Student: The target is a DUF1993 domain-containing protein from Myxococcia: MSSNLYDATVPIFTKHLTGANKWLDKAAAFAEAKKFDVQVLMDARLAPDQYHFIKQIQGACDQAKYTVAKLTGKEPPSHPDNERTINEVRARLKTAVDYLGTFKREEFNGAEERACKHTWMPASLRGGDYLDHFCLPNFHFHMTTAYAILRHNGVDVGKNDYIVELPFPKT

The starting binder is a nanobody, numbered sequentially along its chain: QVQLQESGGGLVQAGGSLRLSCAASGNIYTIAFMGWYRQAPGKEREFVAGILYEELFYADSVKGRFTISRDNAKNTVYLQMNSLKPEDTAVYYCAAYSFQYDELYWGQGTQVTVSS

Backbone model:
Amino acid sequence: MSSNLYDATVPIFTKHLTGANKWLDKAAAFAEAKKFDVQVLMDARLAPDQYHFIKQIQGACDQAKYTVAKLTGKEPPSHPDNERTINEVRARLKTAVDYLGTFKREEFNGAEERACKHTWMPASLRGGDYLDHFCLPNFHFHMTTAYAILRHNGVDVGKNDYIVELPFPKT
Amino acid sequence: QVQLQESGGGLVQAGGSLRLSCAASGNIYTIAFMGWYRQAPGKEREFVAGILYEELFYADSVKGRFTISRDNAKNTVYLQMNSLKPEDTAVYYCAAYSFQYDELYWGQGTQVTVSS
């Protein structure tokens, strides 16, 4: 029934970013069990030309931040990419979730048709197209890549750690 | 991790032509957008022309006078500027955006001055 872009962004980004904290718990436990420093996983990458785990999380957090700010016509806060450790990654996730929590549903009224633009874009996109064609693909690219770095290295994460909730109708 | 080097600026008389070049180096295979922006004194930087994948874009003020092109073998984007006007006077910046790295890269800028 709802067509408000709040429903497609704030709760969805929040649940995925919160879920990544549980991936970090599994990564820490795996490193402990295997007798190596979890920092190796924080610095790991799937390929030489892709960002490492920490930067993938930073990218996902930034995408969630810019999405809700642009759709509501707000200037996003600055979140410097200076995390180096697993605990700093946890803090970055919390910062992003806390920011998402500052938004109210009514702030997204009219967001579907709002002109959204990043500096590099040659033209604005309407908010609905901005969300569907850029924001969601880019967010999940970063999240899935972060997940895959952990999975590829043997951390016990699977689809149940990614698809964490389904909004079945309440009866 | 992407460096951009502009060239081709200079002084030209109104009605004349210039060709700007922007050579990209580094992790260039991840670049989805390359284009040109300009900034005149006391004004905000404005979009001039760009290539996103294979689609070309032009600001209304330059349509029909400027042509953007790309040489993929040299990783270079060109801006052919014809029928130049004094109002085209600005510092022209090359820009490139990488989806892979979520990064917007800028060149150092090149001055274009169009005299009467």

Where do they meet?

Tutor: The site spans two target loops and nearby helical residues. Target W120 and P122 lie against a cluster of binder side chains: F33 in CDR1, L52 and F57 in CDR2, Y97, F99 and L104 in CDR3, and framework F47. Framework Y37 hydrogen-bonds to that loop's backbone. CDR3 also reaches target D49 and Y51 in the other loop, and the helical F134 and H142. All structures and binding changes here are computed predictions, not observations.

Student: Take that design as the template, our running best. Does F33M/Y101D weaken the interaction?

Tutor: No, the predicted interaction is essentially unaffected, so the template stays. M33 only grazes target W120, whereas F33 lies against W120 and P122. D101 keeps the main-chain hydrogen bond to target Y51 but loses the tyrosine's packing and its bond to the target D49 backbone. The contacts don't explain why these losses cost so little.

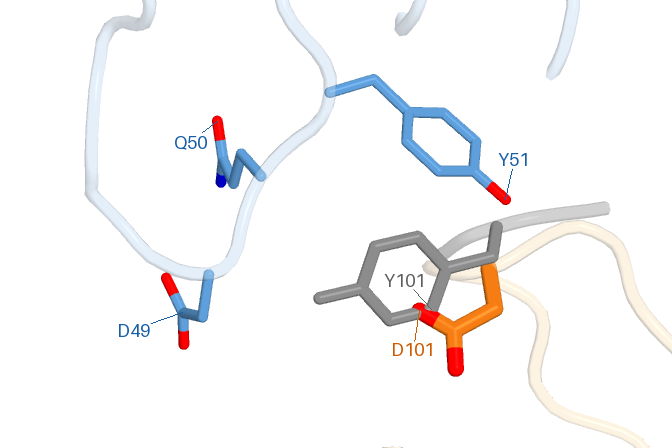
Y101D is shown near target D49, Q50 and Y51, with the old side chain gray, the new one orange and target residues blue. Each close-up shows one of several predicted models, with close polar atoms joined by dashes; the text goes by what most predictions agree on, which may be fewer bonds.

Student: How would binding shift with Q100N/D102Y?

Tutor: It would likely weaken sharply, and the pair is dropped. In the template, Q100 hydrogen-bonds to the target D49 backbone and D102 to target H142. The mutant has no reliable pose. A shorter amide might fall short and a bulky ring might crowd the helix, but either could be responsible.

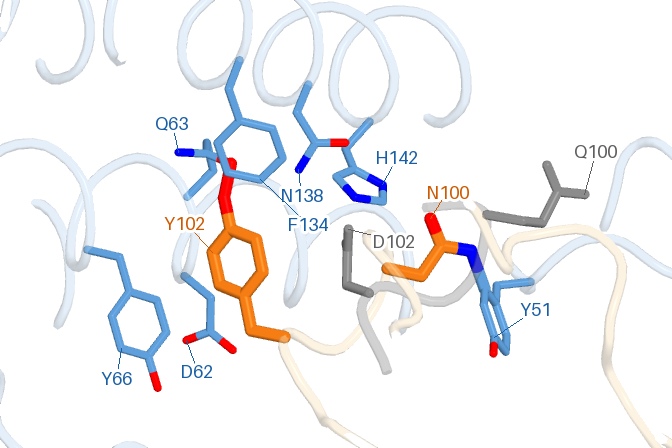
D102Y and Q100N are shown with target residues including Y51, F134, N138 and H142.

Student: Evaluate F57I/Y101I: better binder, worse or equivalent?

Tutor: A worse binder, by prediction, so we keep the template. F57 rests on target P122, and Y101 on target D49 and Y51. Flat rings often suit proline and aromatic neighbors, and branched isoleucine may fit them less well. That is only an inference, since the mutant's placement is uncertain.

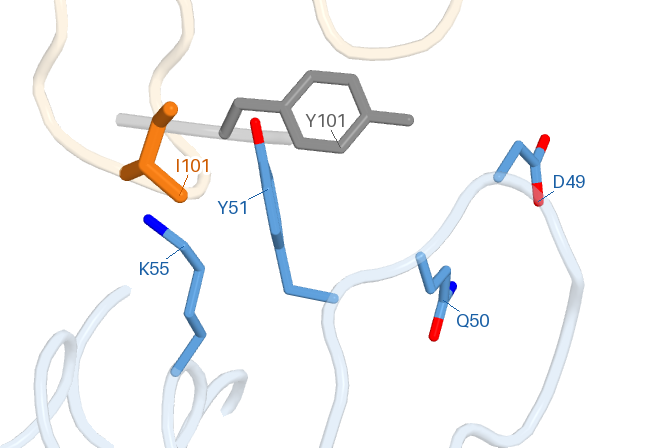
Y101I is shown beside target D49, Q50, Y51 and K55.

Student: Does F33L/D102E weaken the interaction?

Tutor: No, it is predicted to tighten, and this becomes the template. D102 bonds only to target H142, while E102, one carbon longer, hydrogen-bonds to both N138 and H142 and packs against the histidine. L33 makes less contact than F33, just brushing target W120. The glutamate's reach is a plausible cause, though this trial doesn't separate the mutations.

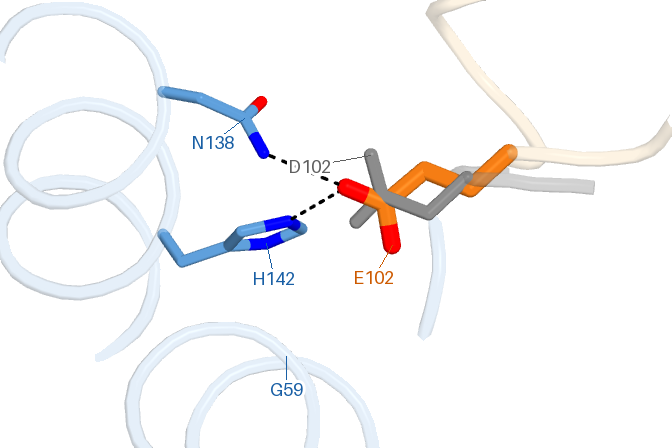
D102E is shown with target G59, N138 and H142.

Student: What would F57M/F99I/L104R do to binding?

Tutor: It would probably weaken it greatly, so none is kept. All three original side chains make nonpolar contacts with the target: F57 with P122, F99 with W120 and F134, and L104 with T119 and W120. No dependable pose emerges for the mutant. Burying arginine's charge could be costly, but two rings disappear as well.

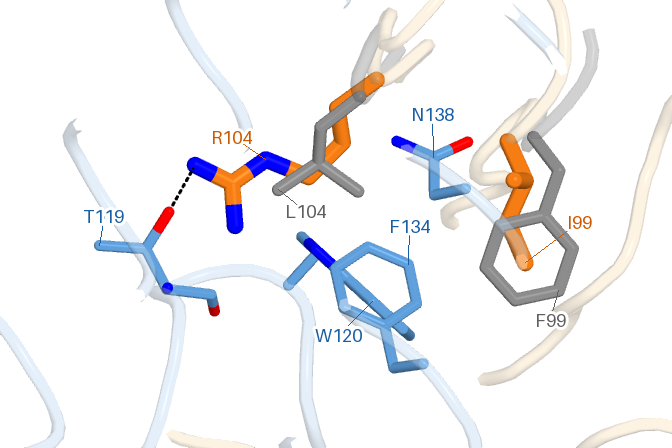
L104R and F99I are shown near target T119, W120, F134 and N138.

Student: Is E103I better, worse or equivalent?

Tutor: Better, in the prediction, and it joins the template. CDR3's E103 starts out hydrogen-bonded to target Y51, but by now hardly touches it, and isoleucine is just as peripheral. The contacts don't account for the gain. Perhaps it helps to remove a charge that has no good partner.

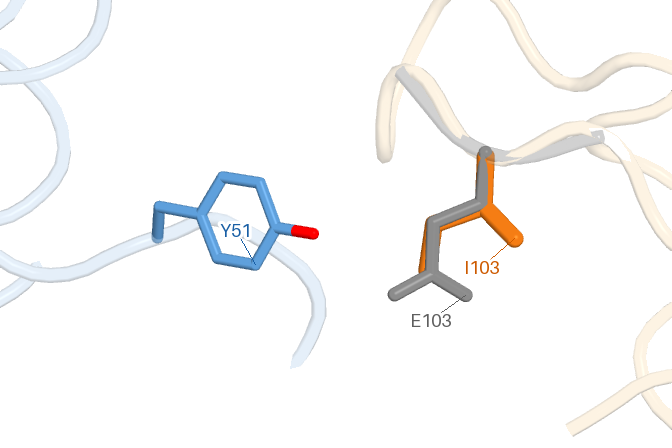
E103I is shown next to target Y51.

Student: Does E54G weaken the interaction?

Tutor: No, the modelled interaction is about the same, and the template is unchanged. Neither glutamate nor glycine at this CDR2 position has lasting contact with the target, so removing the side chain sacrifices nothing obvious.

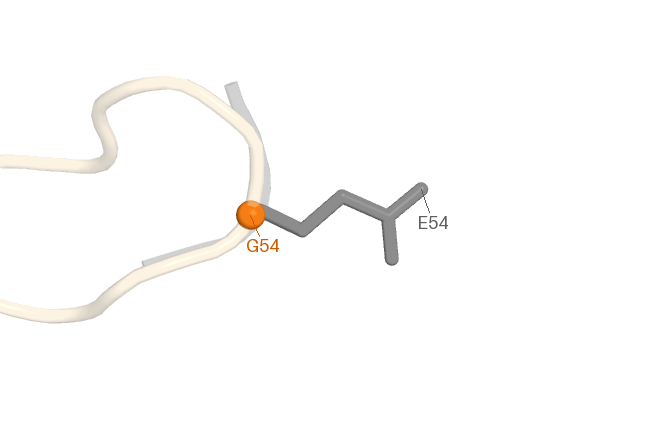
E54G is shown with no target residue close enough to draw.

Student: How would binding shift if the binder took on F99L/Q100E?

Tutor: It would probably strengthen, and both are carried forward. L99 keeps the contact with target W120 but gives up F134. E100 trades glutamine's bond to the target D49 backbone for hydrogen bonding and packing with target Q50, whose amide can donate to a carboxylate. Elsewhere, binder Y29 gains a bond and packing with target D49, and binder L52 settles against W120. The benefit may come from this wider rearrangement.

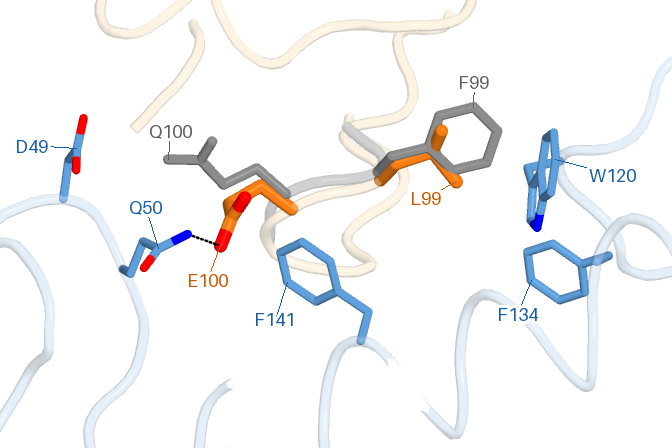
Q100E and F99L are shown with target D49, Q50, W120, F134 and F141.

Student: How do you rate I28V/M34R?

Tutor: Equivalent, as computed, so neither is adopted. Both are CDR1 positions without steady target contact before or after, which may be why even a new charge makes little difference.

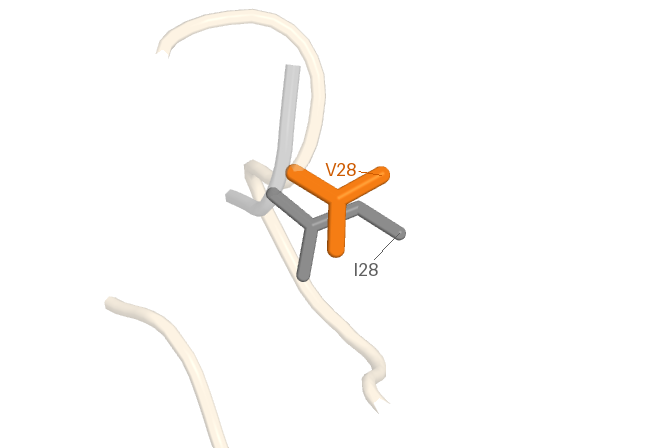
I28V is shown with no target residue in range.

Student: Does M34R/E54G weaken the interaction?

Tutor: No, predicted binding holds roughly level, and the template stays. Neither position engages the target in either version. Binder Y29 stops packing against target D49, with no apparent penalty.

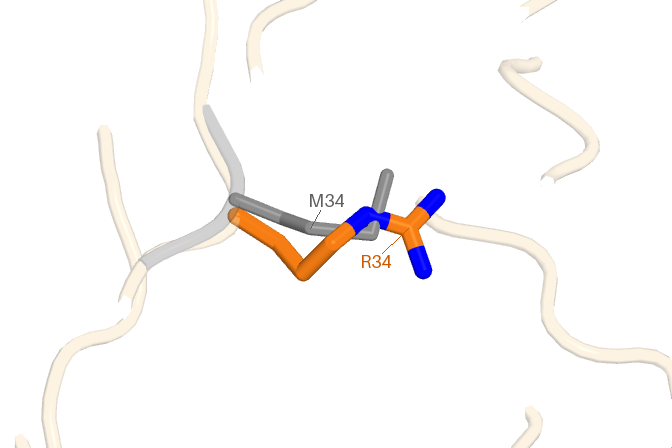
M34R is shown without any nearby target residue.

Student: How would binding respond to Y29H/F57P/E102Y?

Tutor: It would likely fall a long way, so the set is discarded. H29 keeps the hydrogen bond to target D49 but not the packing. P57 still meets target P122, and Y102 still bonds to target N138 and H142, adding packing on H142. Binder L99 even gains target F134. However, binder Y37 loses its bond to the target T119 backbone, L52 leaves target P122, and E100 loses its bond to target Q50. Local contacts can survive while the wider fit suffers, perhaps here because proline constrains the backbone or tyrosine needs more room.

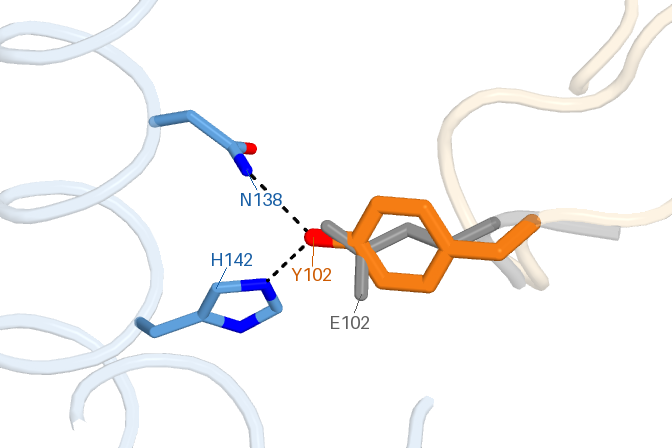
E102Y is shown with target N138 and H142.

Student: Evaluate E100R/Y101M.

Tutor: A far worse binder, the prediction says, and it isn't kept. R100 exchanges the contact with target Q50 for packing and a salt bridge with target D49. M101 holds on to target Y51 but loses D49, and binder Y29 lets go of D49 too. The salt bridge seems a poor trade for those aromatic contacts.

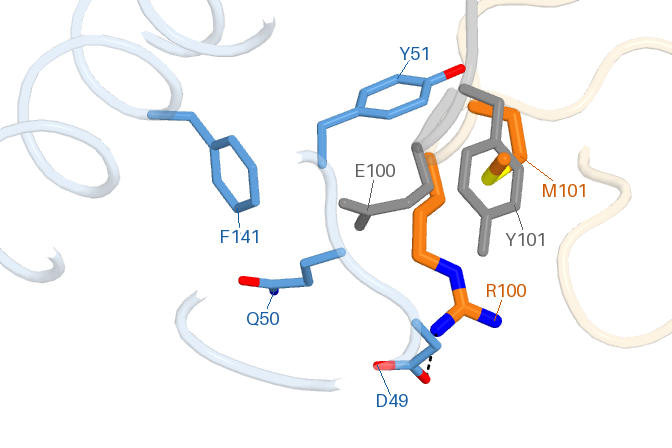
E100R and Y101M are shown near target D49, Q50, Y51 and F141.

Student: Does Y101N weaken the interaction?

Tutor: Yes, it is predicted to, so tyrosine stays. Asparagine retains just the main-chain bond to target Y51, losing the packing on D49 and Y51 and the bond to D49's backbone. This single mutation suggests that the tyrosine side chain matters in this template. Still, the similarly small D101 is tolerated alongside F33M in the starting design, so its importance may depend on context.

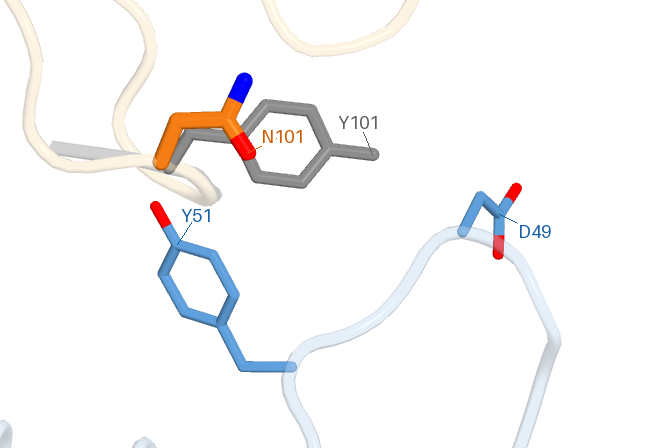
Y101N is shown beside target D49 and Y51.

Student: How would binding shift with A32V/M34R/E54G?

Tutor: It would probably strengthen, and all three enter the template. None has steady target contact, before or after. Since M34R/E54G alone is neutral on the same template, A32V appears to make the difference, at least in their company. Its neighbor L33 now packs against target W120, so valine may help position CDR1. Meanwhile Y29's packing on target D49, L99's on target W120 and E100's bond to target Q50 all lapse, so the contacts explain the gain only partly.

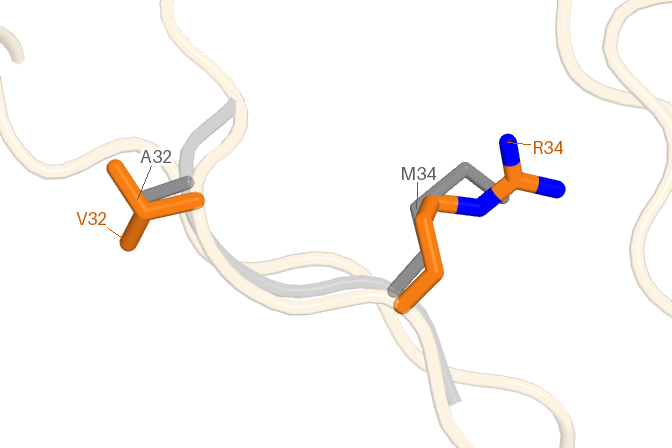
A32V and M34R are shown with no target residue near enough to include.

Student: Is E100K/Y101F better, worse or equivalent?

Tutor: Much worse, by prediction, and we leave it behind. E100 now only skims the target, whereas K100 packs against target D49, bonds to its backbone and forms a salt bridge. F101 keeps target Y51 but, lacking the hydroxyl, loses the hydrogen bond to D49, along with the packing there. Again a positive charge at 100 fails to make up for replacing Y101, and it may itself do harm.

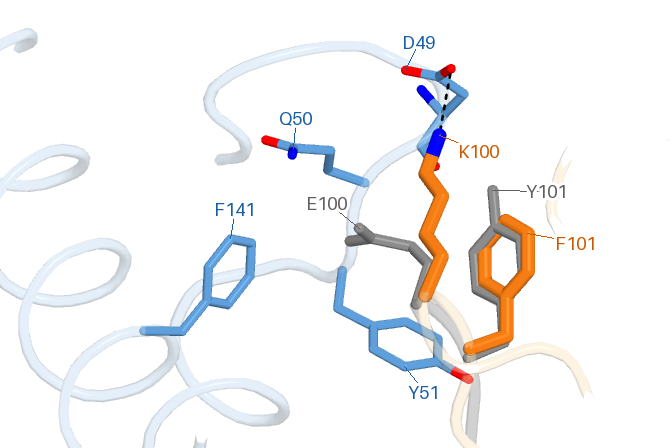
Y101F and E100K are shown with target D49, Q50, Y51 and F141.

Student: Does E100T/Y101R weaken the interaction?

Tutor: Yes, the computed interaction weakens, so the template stands. T100, like the glutamate, makes only glancing contact. R101 preserves packing and the main-chain bond with target Y51, but loses target D49 and brings its positive charge near target R45, where repulsion could add to the cost.

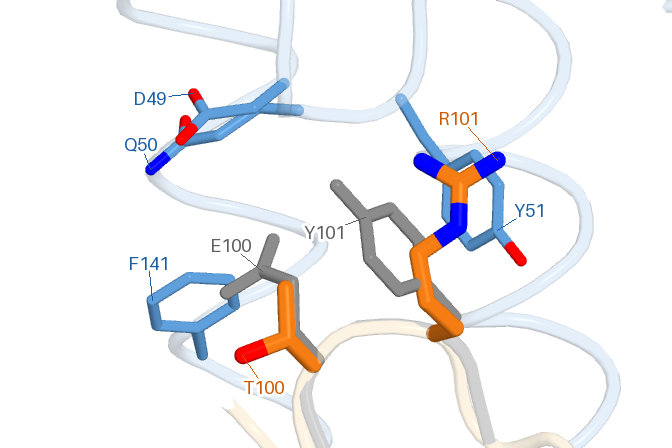
Y101R and E100T are shown near target D49, Q50, Y51 and F141.

Student: What would I28T/R34M/E55R do to binding?

Tutor: It would probably not shift, and the template is retained. These CDR1 and CDR2 positions make no persistent target contact in either form. Restoring methionine at 34 without a loss also suggests that R34 contributes little.

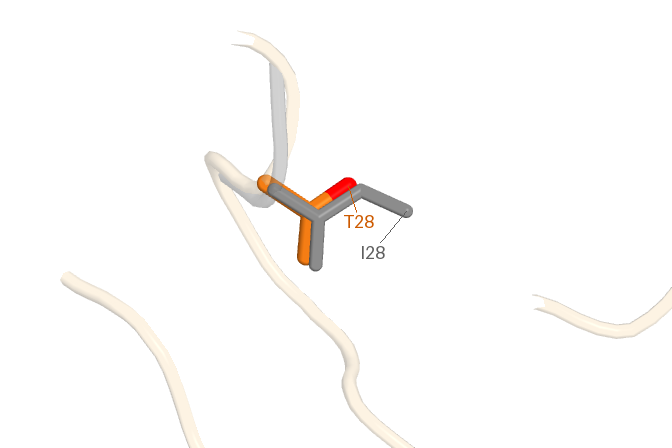
I28T is shown with no target residue close by.

Student: Evaluate L33I/Y97K/E100D.

Tutor: A far worse binder in the model, so it is set aside. L33 and Y97 both press against target W120 in the template, while E100 is marginal. The mutant can't be placed with confidence. Swapping a ring for a charged lysine beside tryptophan is a reasonable suspect, but the other mutations may share the blame.

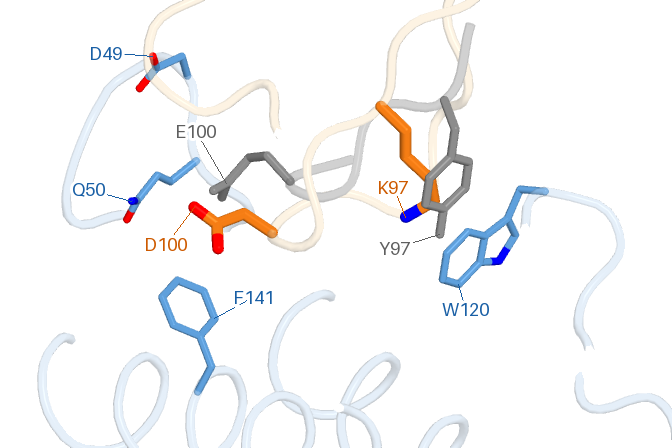
E100D and Y97K are shown with target D49, Q50, W120 and F141.

Student: Which design comes out best overall?

Tutor: The one carrying A32V/F33L/M34R/E54G/F99L/Q100E/D102E/E103I. It is predicted to bind far better than the start, with a confidently modelled interface. Its sequence is: QVQLQESGGGLVQAGGSLRLSCAASGNIYTIVLRGWYRQAPGKEREFVAGILYGELFYADSVKGRFTISRDNAKNTVYLQMNSLKPEDTAVYYCAAYSLEYEILYWGQGTQVTVSS

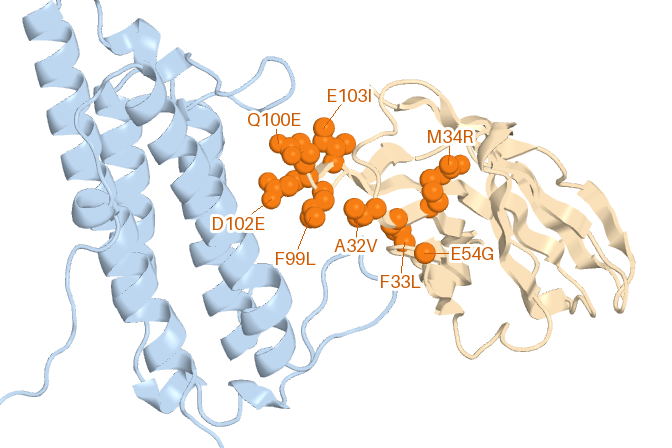
The whole final complex is shown with the target pale blue, the binder pale orange and side chains that differ from the start as orange spheres.

Student: So what does this target want from a binder?

Tutor: The predictions favor a nonpolar, partly aromatic cradle for the target's W120 and P122. Binder L33, L52, Y97 and L104 surround the tryptophan, F47, L52 and F57 meet the proline, and Y37 hydrogen-bonds to the target T119 backbone. In CDR3, they favor tyrosine at 101, which combines packing with hydrogen bonds at target D49 and Y51, and glutamate at 102, which reaches target N138 and H142. Isoleucine at 103 and valine at 32 also appear helpful despite little or no direct contact, while binder positions 28, 34, 54 and 55 seem tolerant.

They disfavor asparagine at 101. Designs also fare poorly when they put a positive charge at 97 or 104, replace F57, place tyrosine at 102, or gain a salt bridge from 100 to target D49 while giving up Y101. Those warnings all come from combined mutations, so each is a caution about the combination more than a verdict on one residue.